Student: The target is a YCII-related domain-containing protein, possibly just one domain: MNAMRIVQATADSEAGRMPSQQELSEMGAFNEQLVAAGIMLAGEGLHATQRGRRIHFGGTAPTVEAGPFGPASEQIAGCWLWDVRSLDEAVEWASRAPLR

The starting binder is a nanobody: QVQLVESGGGLVQPGGRLRLSCAASGFTFSRYTMQWYRQSPGTERELVAAINSDGTETDYGDSVKGRFTISRDNAKTTVYLEMNSLKPEDTATYYCSAYNIVLFYWGRGTQVTVSS

Backbone model:
Amino acid sequence: MNAMRIVQATADSEAGRMPSQQELSEMGAFNEQLVAAGIMLAGEGLHATQRGRRIHFGGTAPTVEAGPFGPASEQIAGCWLWDVRSLDEAVEWASRAPLR
Amino acid sequence: QVQLVESGGGLVQPGGRLRLSCAASGFTFSRYTMQWYRQSPGTERELVAAINSDGTETDYGDSVKGRFTISRDNAKTTVYLEMNSLKPEDTATYYCSAYNIVLFYWGRGTQVTVSS
Repeated sequence: MNAMRIVQATADSEAGRMPSQQELSEMGAFNEQLVAAGIMLAGEGLHATQRGRRIHFGGTAPTVEAGPFGPASEQIAGCWLWDVRSLDEAVEWASRAPLR
Repeated sequence: QVQLVESGGGLVQPGGRLRLSCAASGFTFSRYTMQWYRQSPGTERELVAAINSDGTETDYGDSVKGRFTISRDNAKTTVYLEMNSLKPEDTATYYCSAYNIVLFYWGRGTQVTVSS
């Protein structure tokens, strides 16, 4: 089955701050594990919401709101698409992610 | 399809210099943090240098700080590693990598050998 794992934004990701050496090492190892297990189908990181747009529907025509959007914890920084045997397996893999 | 292709490796004498290049394709280069890693046989892969997506921030491993410089050209979708004052301890396979908060991509590596 396919599962989508959404990665929430942080103040750091919204500011475009350099990932730490620890994040680079831990995320690199986690990505290698996902690929080796045959779980990884796709993944993408997004730009900070300052570069984003939201389209509002509800009037006679759509309207467009430009970012940034807040709070960061309510925004998406990226996502994975995984091929897993069950939702429980997806939860087990997601719990291993070295996200902060 | 994503490709990271390293070049510029080779044999150099101690105290010498090399410039590594990594040509990237198949992804939006300007969205990615770029890194150089290295690995010698029997050791763990170690981070050498990193540069954020717009090139405004860099970071270096302690053993190379002051000797190596990472840079990027987003128009040419290329990341560079200038290596000065090379030591035998810098002998390794050097890998280019890209990171977008979610995915890591790796190149095949280029060999750097520092020996007399």

Where do they meet?

Tutor: Numbering each chain sequentially, the binder's CDR2 lies against target M18 and Q21. CDR3 covers the target's helix around L24 and M27, and its strands around G43 and W80. Every structure and outcome here is predicted, and none is measured.

Student: How does L103R fare? The CDR3 leucine rests against target M40 and G43.

Tutor: It is computed to be favorable and becomes the running best. Arginine keeps both contacts, and the backbone of binder F104 gains a hydrogen bond to target N31. Positive charge may suit the nearby target E44.

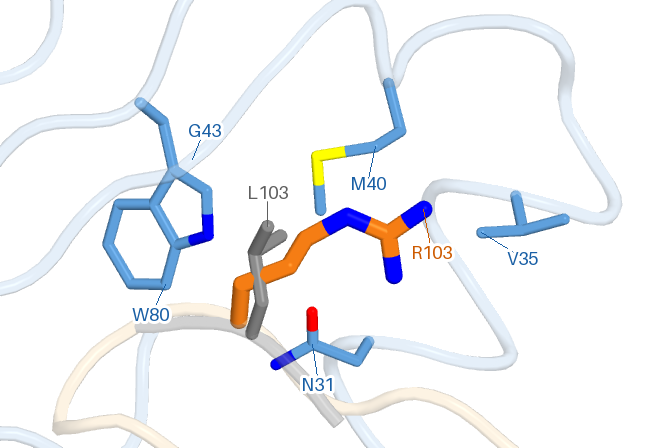
L103R near target M40 and G43, with old side chains gray, new ones orange and target residues blue. The close-ups each come from a single predicted structure, whose polar contacts are dashed; the text follows the consensus of the predictions, so the two can differ.

Student: And Y99F/F104T? Y99 touches target P19, L24 and M27 and hydrogen-bonds to E23, while F104 covers target L24, G28 and N31.

Tutor: This design scores below the running best. F99 loses target E23, and T104 hydrogen-bonds to target N31 but leaves L24. Either the missing hydroxyl or the missing ring could be responsible.

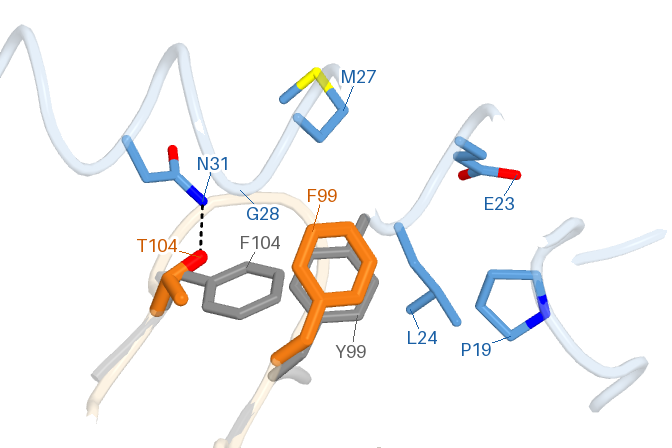
Y99F/F104T with target E23, L24 and N31.

Student: What about Y32E/I51N? The old residues only graze target E44 and M18, respectively.

Tutor: It scores above the running best, so both changes carry forward. N51 remains peripheral, and binder E32 sits near the like-charged target E44. These contacts don't explain the gain.

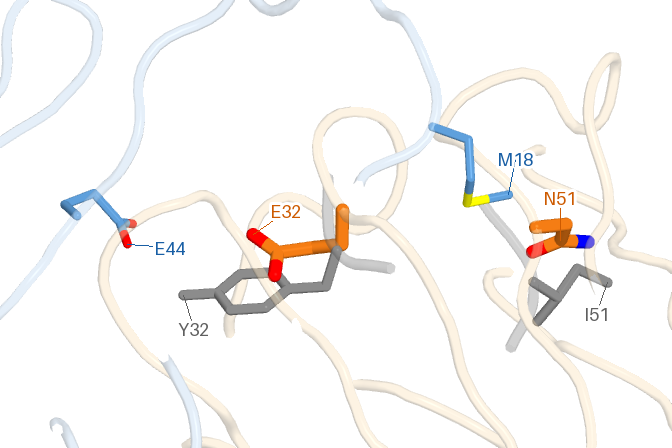
Y32E/I51N with target M18 and E44.

Student: Take R103K/F104Y. R103 now hydrogen-bonds to the target's G43 backbone and forms a salt bridge with E44. F104 lies along the target helix.

Tutor: A much weaker binder is expected. K103 touches target G43 but makes neither polar link, and Y104 adds a hydrogen bond to the target's L24 backbone. Lysine may be unable to replace arginine's branched, multi-donor tip, though the tyrosine could also contribute.

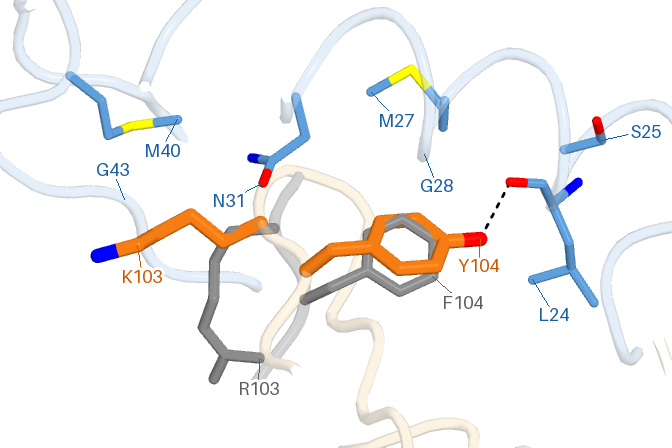
R103K/F104Y with target L24, N31 and G43.

Student: What happens with A50G/Y99R? A50 touches target M18, and Y99 spans target P19, E23, L24 and M27.

Tutor: The pair is computed to be strongly unfavorable. No reliable binding arrangement emerges, so blaming the loss of nonpolar packing is only a guess.

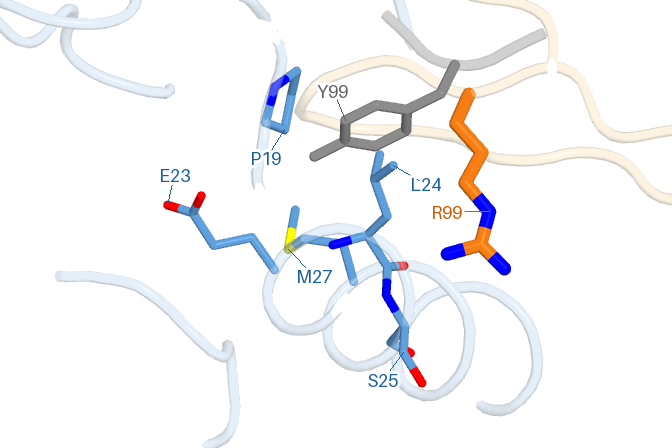
Y99R with target P19, E23, L24 and M27.

Student: And R31Y/E57S? R31 contacts target L46 and H47, and E57 contacts target M18. Each makes a hydrogen bond to target backbone.

Tutor: That scores below the running best. Y31 keeps target H47 and hydrogen-bonds to target R51, while S57 hardly reaches M18. Losing both bonds to backbone may outweigh the new one.

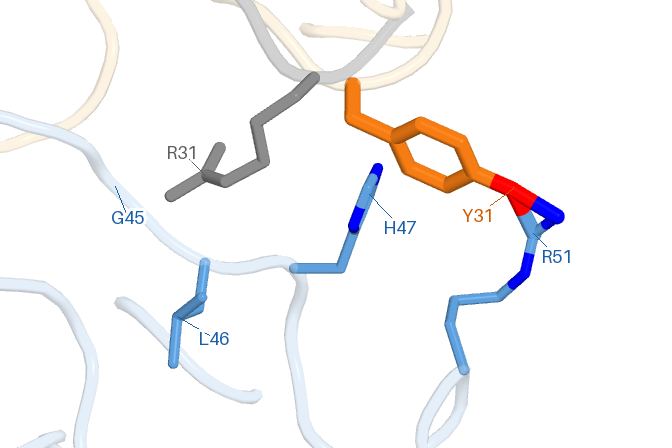
R31Y with target L46, H47 and R51.

Student: How about N51Y, where the asparagine just brushes target M18?

Tutor: It is computed to be unfavorable. Tyrosine also just brushes that methionine, so the contacts offer no clear reason. Its bulk might disturb CDR2.

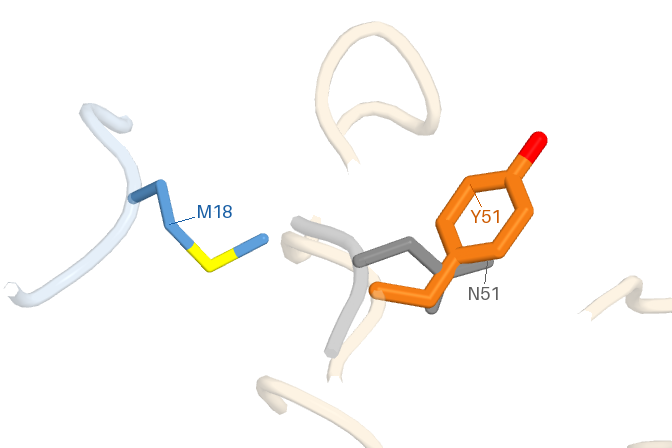
N51Y beside target M18.

Student: What of N51I, restoring the original residue at that marginal contact?

Tutor: It scores about level with the running best, which keeps N51. Isoleucine scarcely touches target M18 either. This suggests that Y32E supplies the earlier gain from Y32E/I51N.

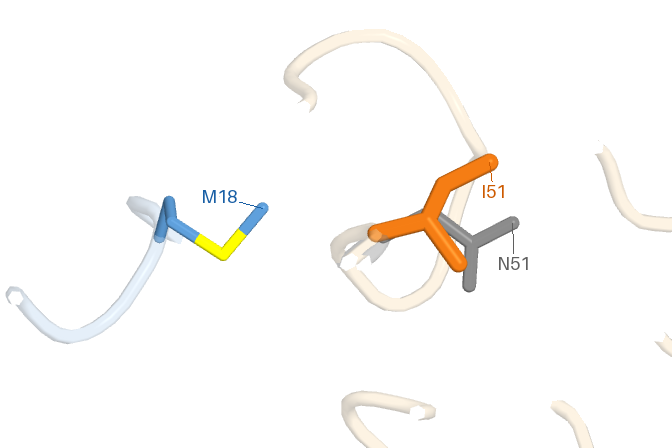
N51I beside target M18.

Student: Consider N52V/V102M. N52 touches target M18 and hydrogen-bonds to the G16 backbone. V102 nestles among target V7, G43, E44 and G78 through W80, its backbone bonding to N31 and W80.

Tutor: This design scores far below the running best, and its placement on the target is uncertain. Valine cannot make asparagine's side-chain hydrogen bond, and methionine may be too long for the strand pocket. Either could matter.

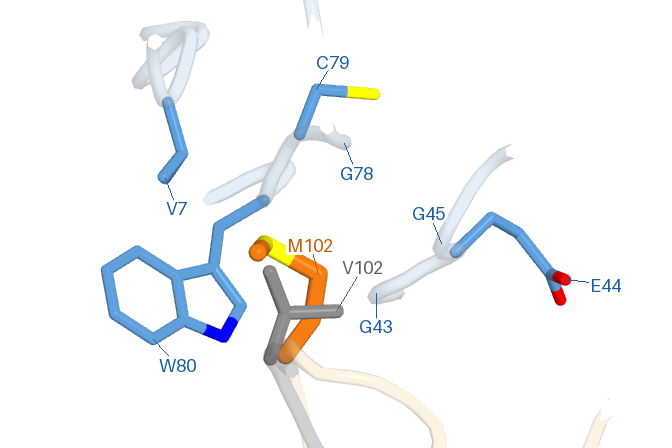
V102M with target V7, G43 and W80.

Student: And D59N? The aspartate touches target Q21 and hydrogen-bonds to it.

Tutor: It is expected to be a weaker binder. N59 keeps the contact but loses the bond, suggesting that the charged carboxylate is a better acceptor for that glutamine's amide.

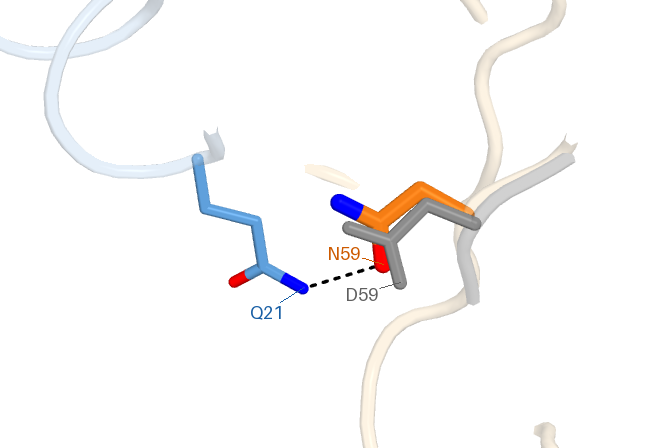
D59N beside target Q21.

Student: What does I101G/R103L do? I101 leans on target A77, and R103 engages target G43 and E44.

Tutor: It is computed to be highly unfavorable. G101 has no consistent target contact, and L103 meets target M40 and G43 without the polar links. Undoing the helpful L103R probably costs something, and glycine may also loosen CDR3.

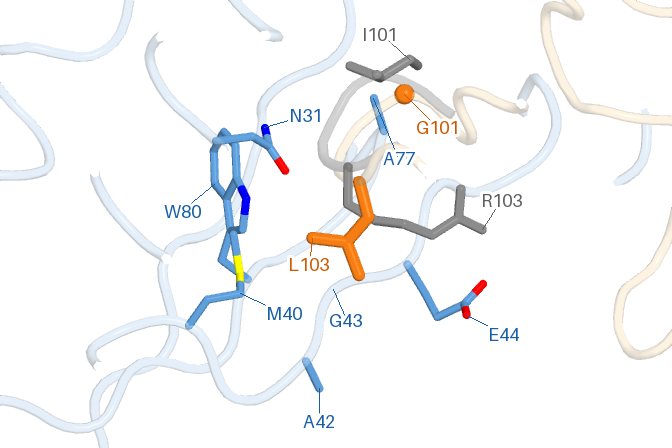
I101G/R103L with target M40, G43, E44 and A77.

Student: How does N51G/V102F compare? N51 skims target M18, and V102 occupies the pocket by target V7 and W80.

Tutor: It scores far below the running best. G51 stays marginal. F102 reaches target G45 and A77 as well, but loses its backbone bond to N31, and binder R45 loses its salt bridge to target E32. The ring may push the binder out of position, although glycine's effect can't be separated.

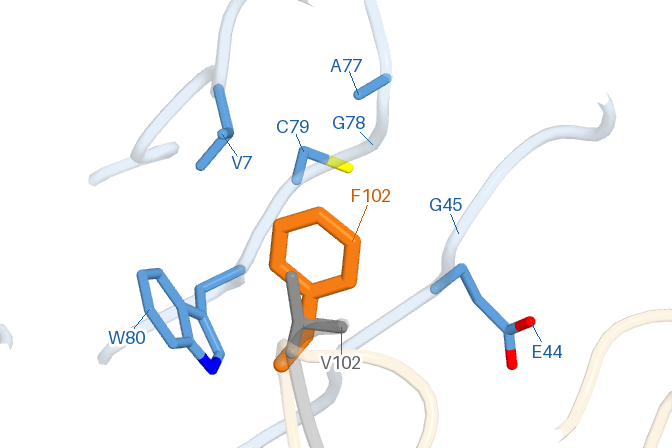
V102F with target V7, G45, A77 and W80.

Student: And Y99L/R103H? The tyrosine bonds to target E23, and the arginine to target G43 and E44.

Tutor: This is expected to be a far weaker binder, with no dependable pose to inspect. Both side chains are shorter and may fall short of those partners, and leucine has no hydroxyl to offer.

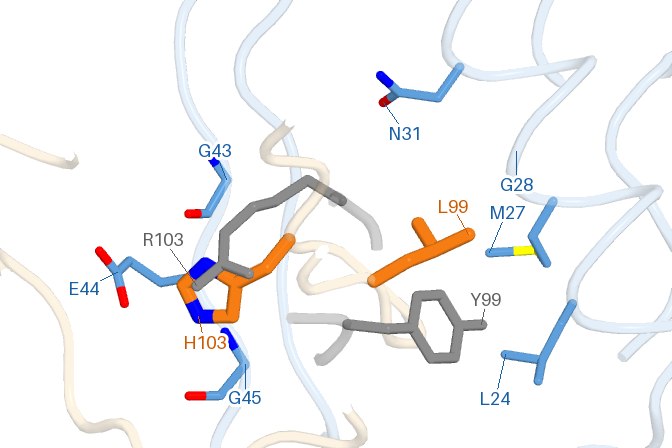
Y99L/R103H with target L24, M27, G43 and E44.

Student: What about N51V/I101R? N51 grazes target M18, and I101 touches target A77.

Tutor: It is expected to be a stronger binder and becomes the running best. V51 remains peripheral, but R101 lies against target S13 and P19, hydrogen-bonds to the R17 backbone and forms a salt bridge with E23. Arginine's reach and charge are a plausible explanation, though neither change is isolated.

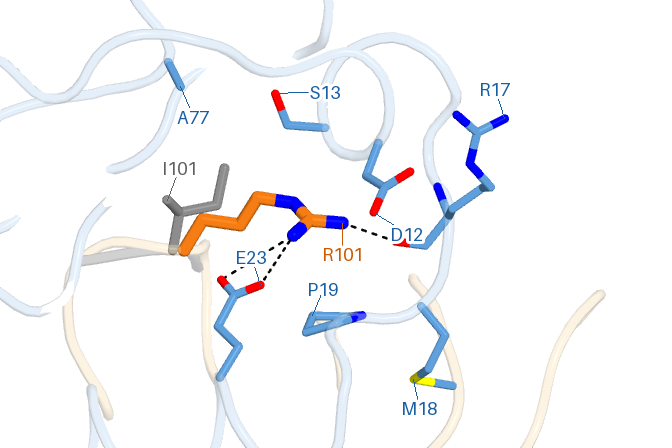
I101R with target S13, R17, P19 and E23.

Student: Then T33W/R101S? T33 touches target P19, and R101 has those contacts with the target loop and E23.

Tutor: Together they are computed to be very unfavorable. W33 adds target M18, but S101 gives up arginine's contacts and merely brushes target M27. Binder N52 also loses its bond to target G16. Both the missing arginine and crowding by tryptophan could contribute.

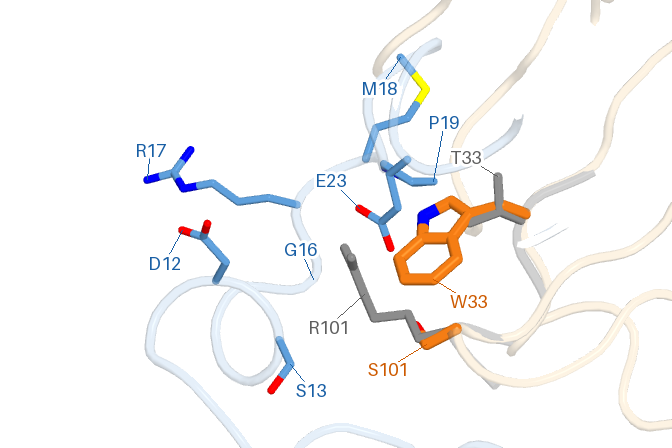
T33W/R101S with target G16, M18, P19 and E23.

Student: And T58S/F104L? T58 hardly meets target M18, whereas F104 covers target L24, M27, G28 and N31.

Tutor: The design scores far below the running best. S58 stays marginal, L104 only skims the helix, and binder V102 and R103 lose hydrogen bonds to target W80 and G43, respectively. The flat ring may brace CDR3, although T58S could share the blame.

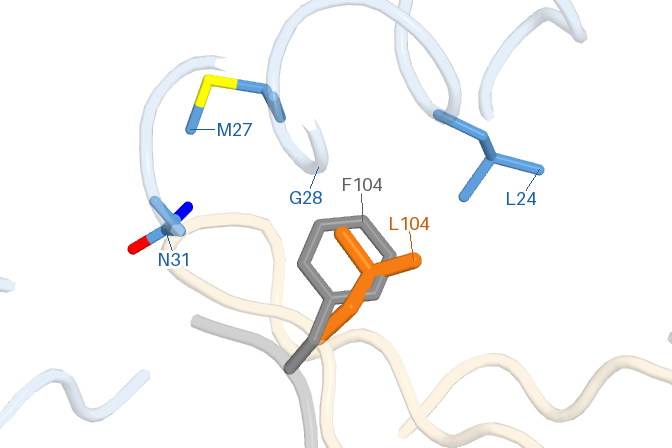
F104L with target L24, M27, G28 and N31.

Student: Which design is best overall?

Tutor: The one carrying Y32E/I51V/I101R/L103R, which scores far above the start and has a confidently predicted interface: QVQLVESGGGLVQPGGRLRLSCAASGFTFSRETMQWYRQSPGTERELVAAVNSDGTETDYGDSVKGRFTISRDNAKTTVYLEMNSLKPEDTATYYCSAYNRVRFYWGRGTQVTVSS

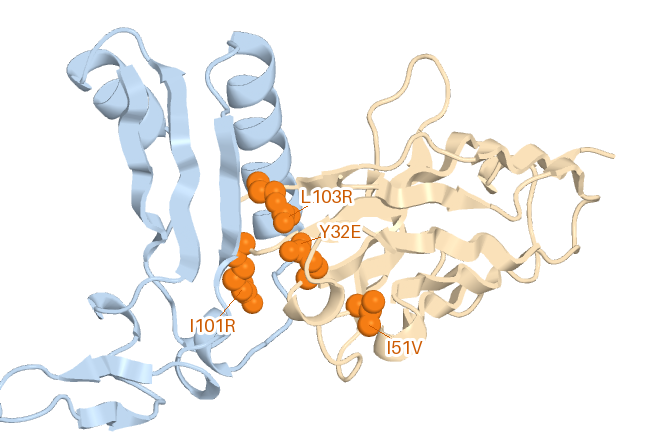
The final complex, with the target pale blue, the binder pale orange and changed side chains as orange spheres.

Student: So what does this target want from a binder?

Tutor: The predictions favor a CDR3 that combines nonpolar packing with positive charge. That means aromatic Y99 and F104 against the target helix, compact V102 in the strand pocket, and arginines at 101 and 103 reaching target E23 and E44. In CDR2 they favor keeping polar N52, E57 and D59, which hydrogen-bond to target G16, M18 and Q21. Glutamate at binder position 32 also appears helpful, for unclear reasons.

They disfavor asparagine at binder position 59 and tyrosine at 51, along with designs that enlarge V102, remove either aromatic ring or replace either arginine. Those CDR3 warnings rest mostly on paired changes, so each position's share is uncertain.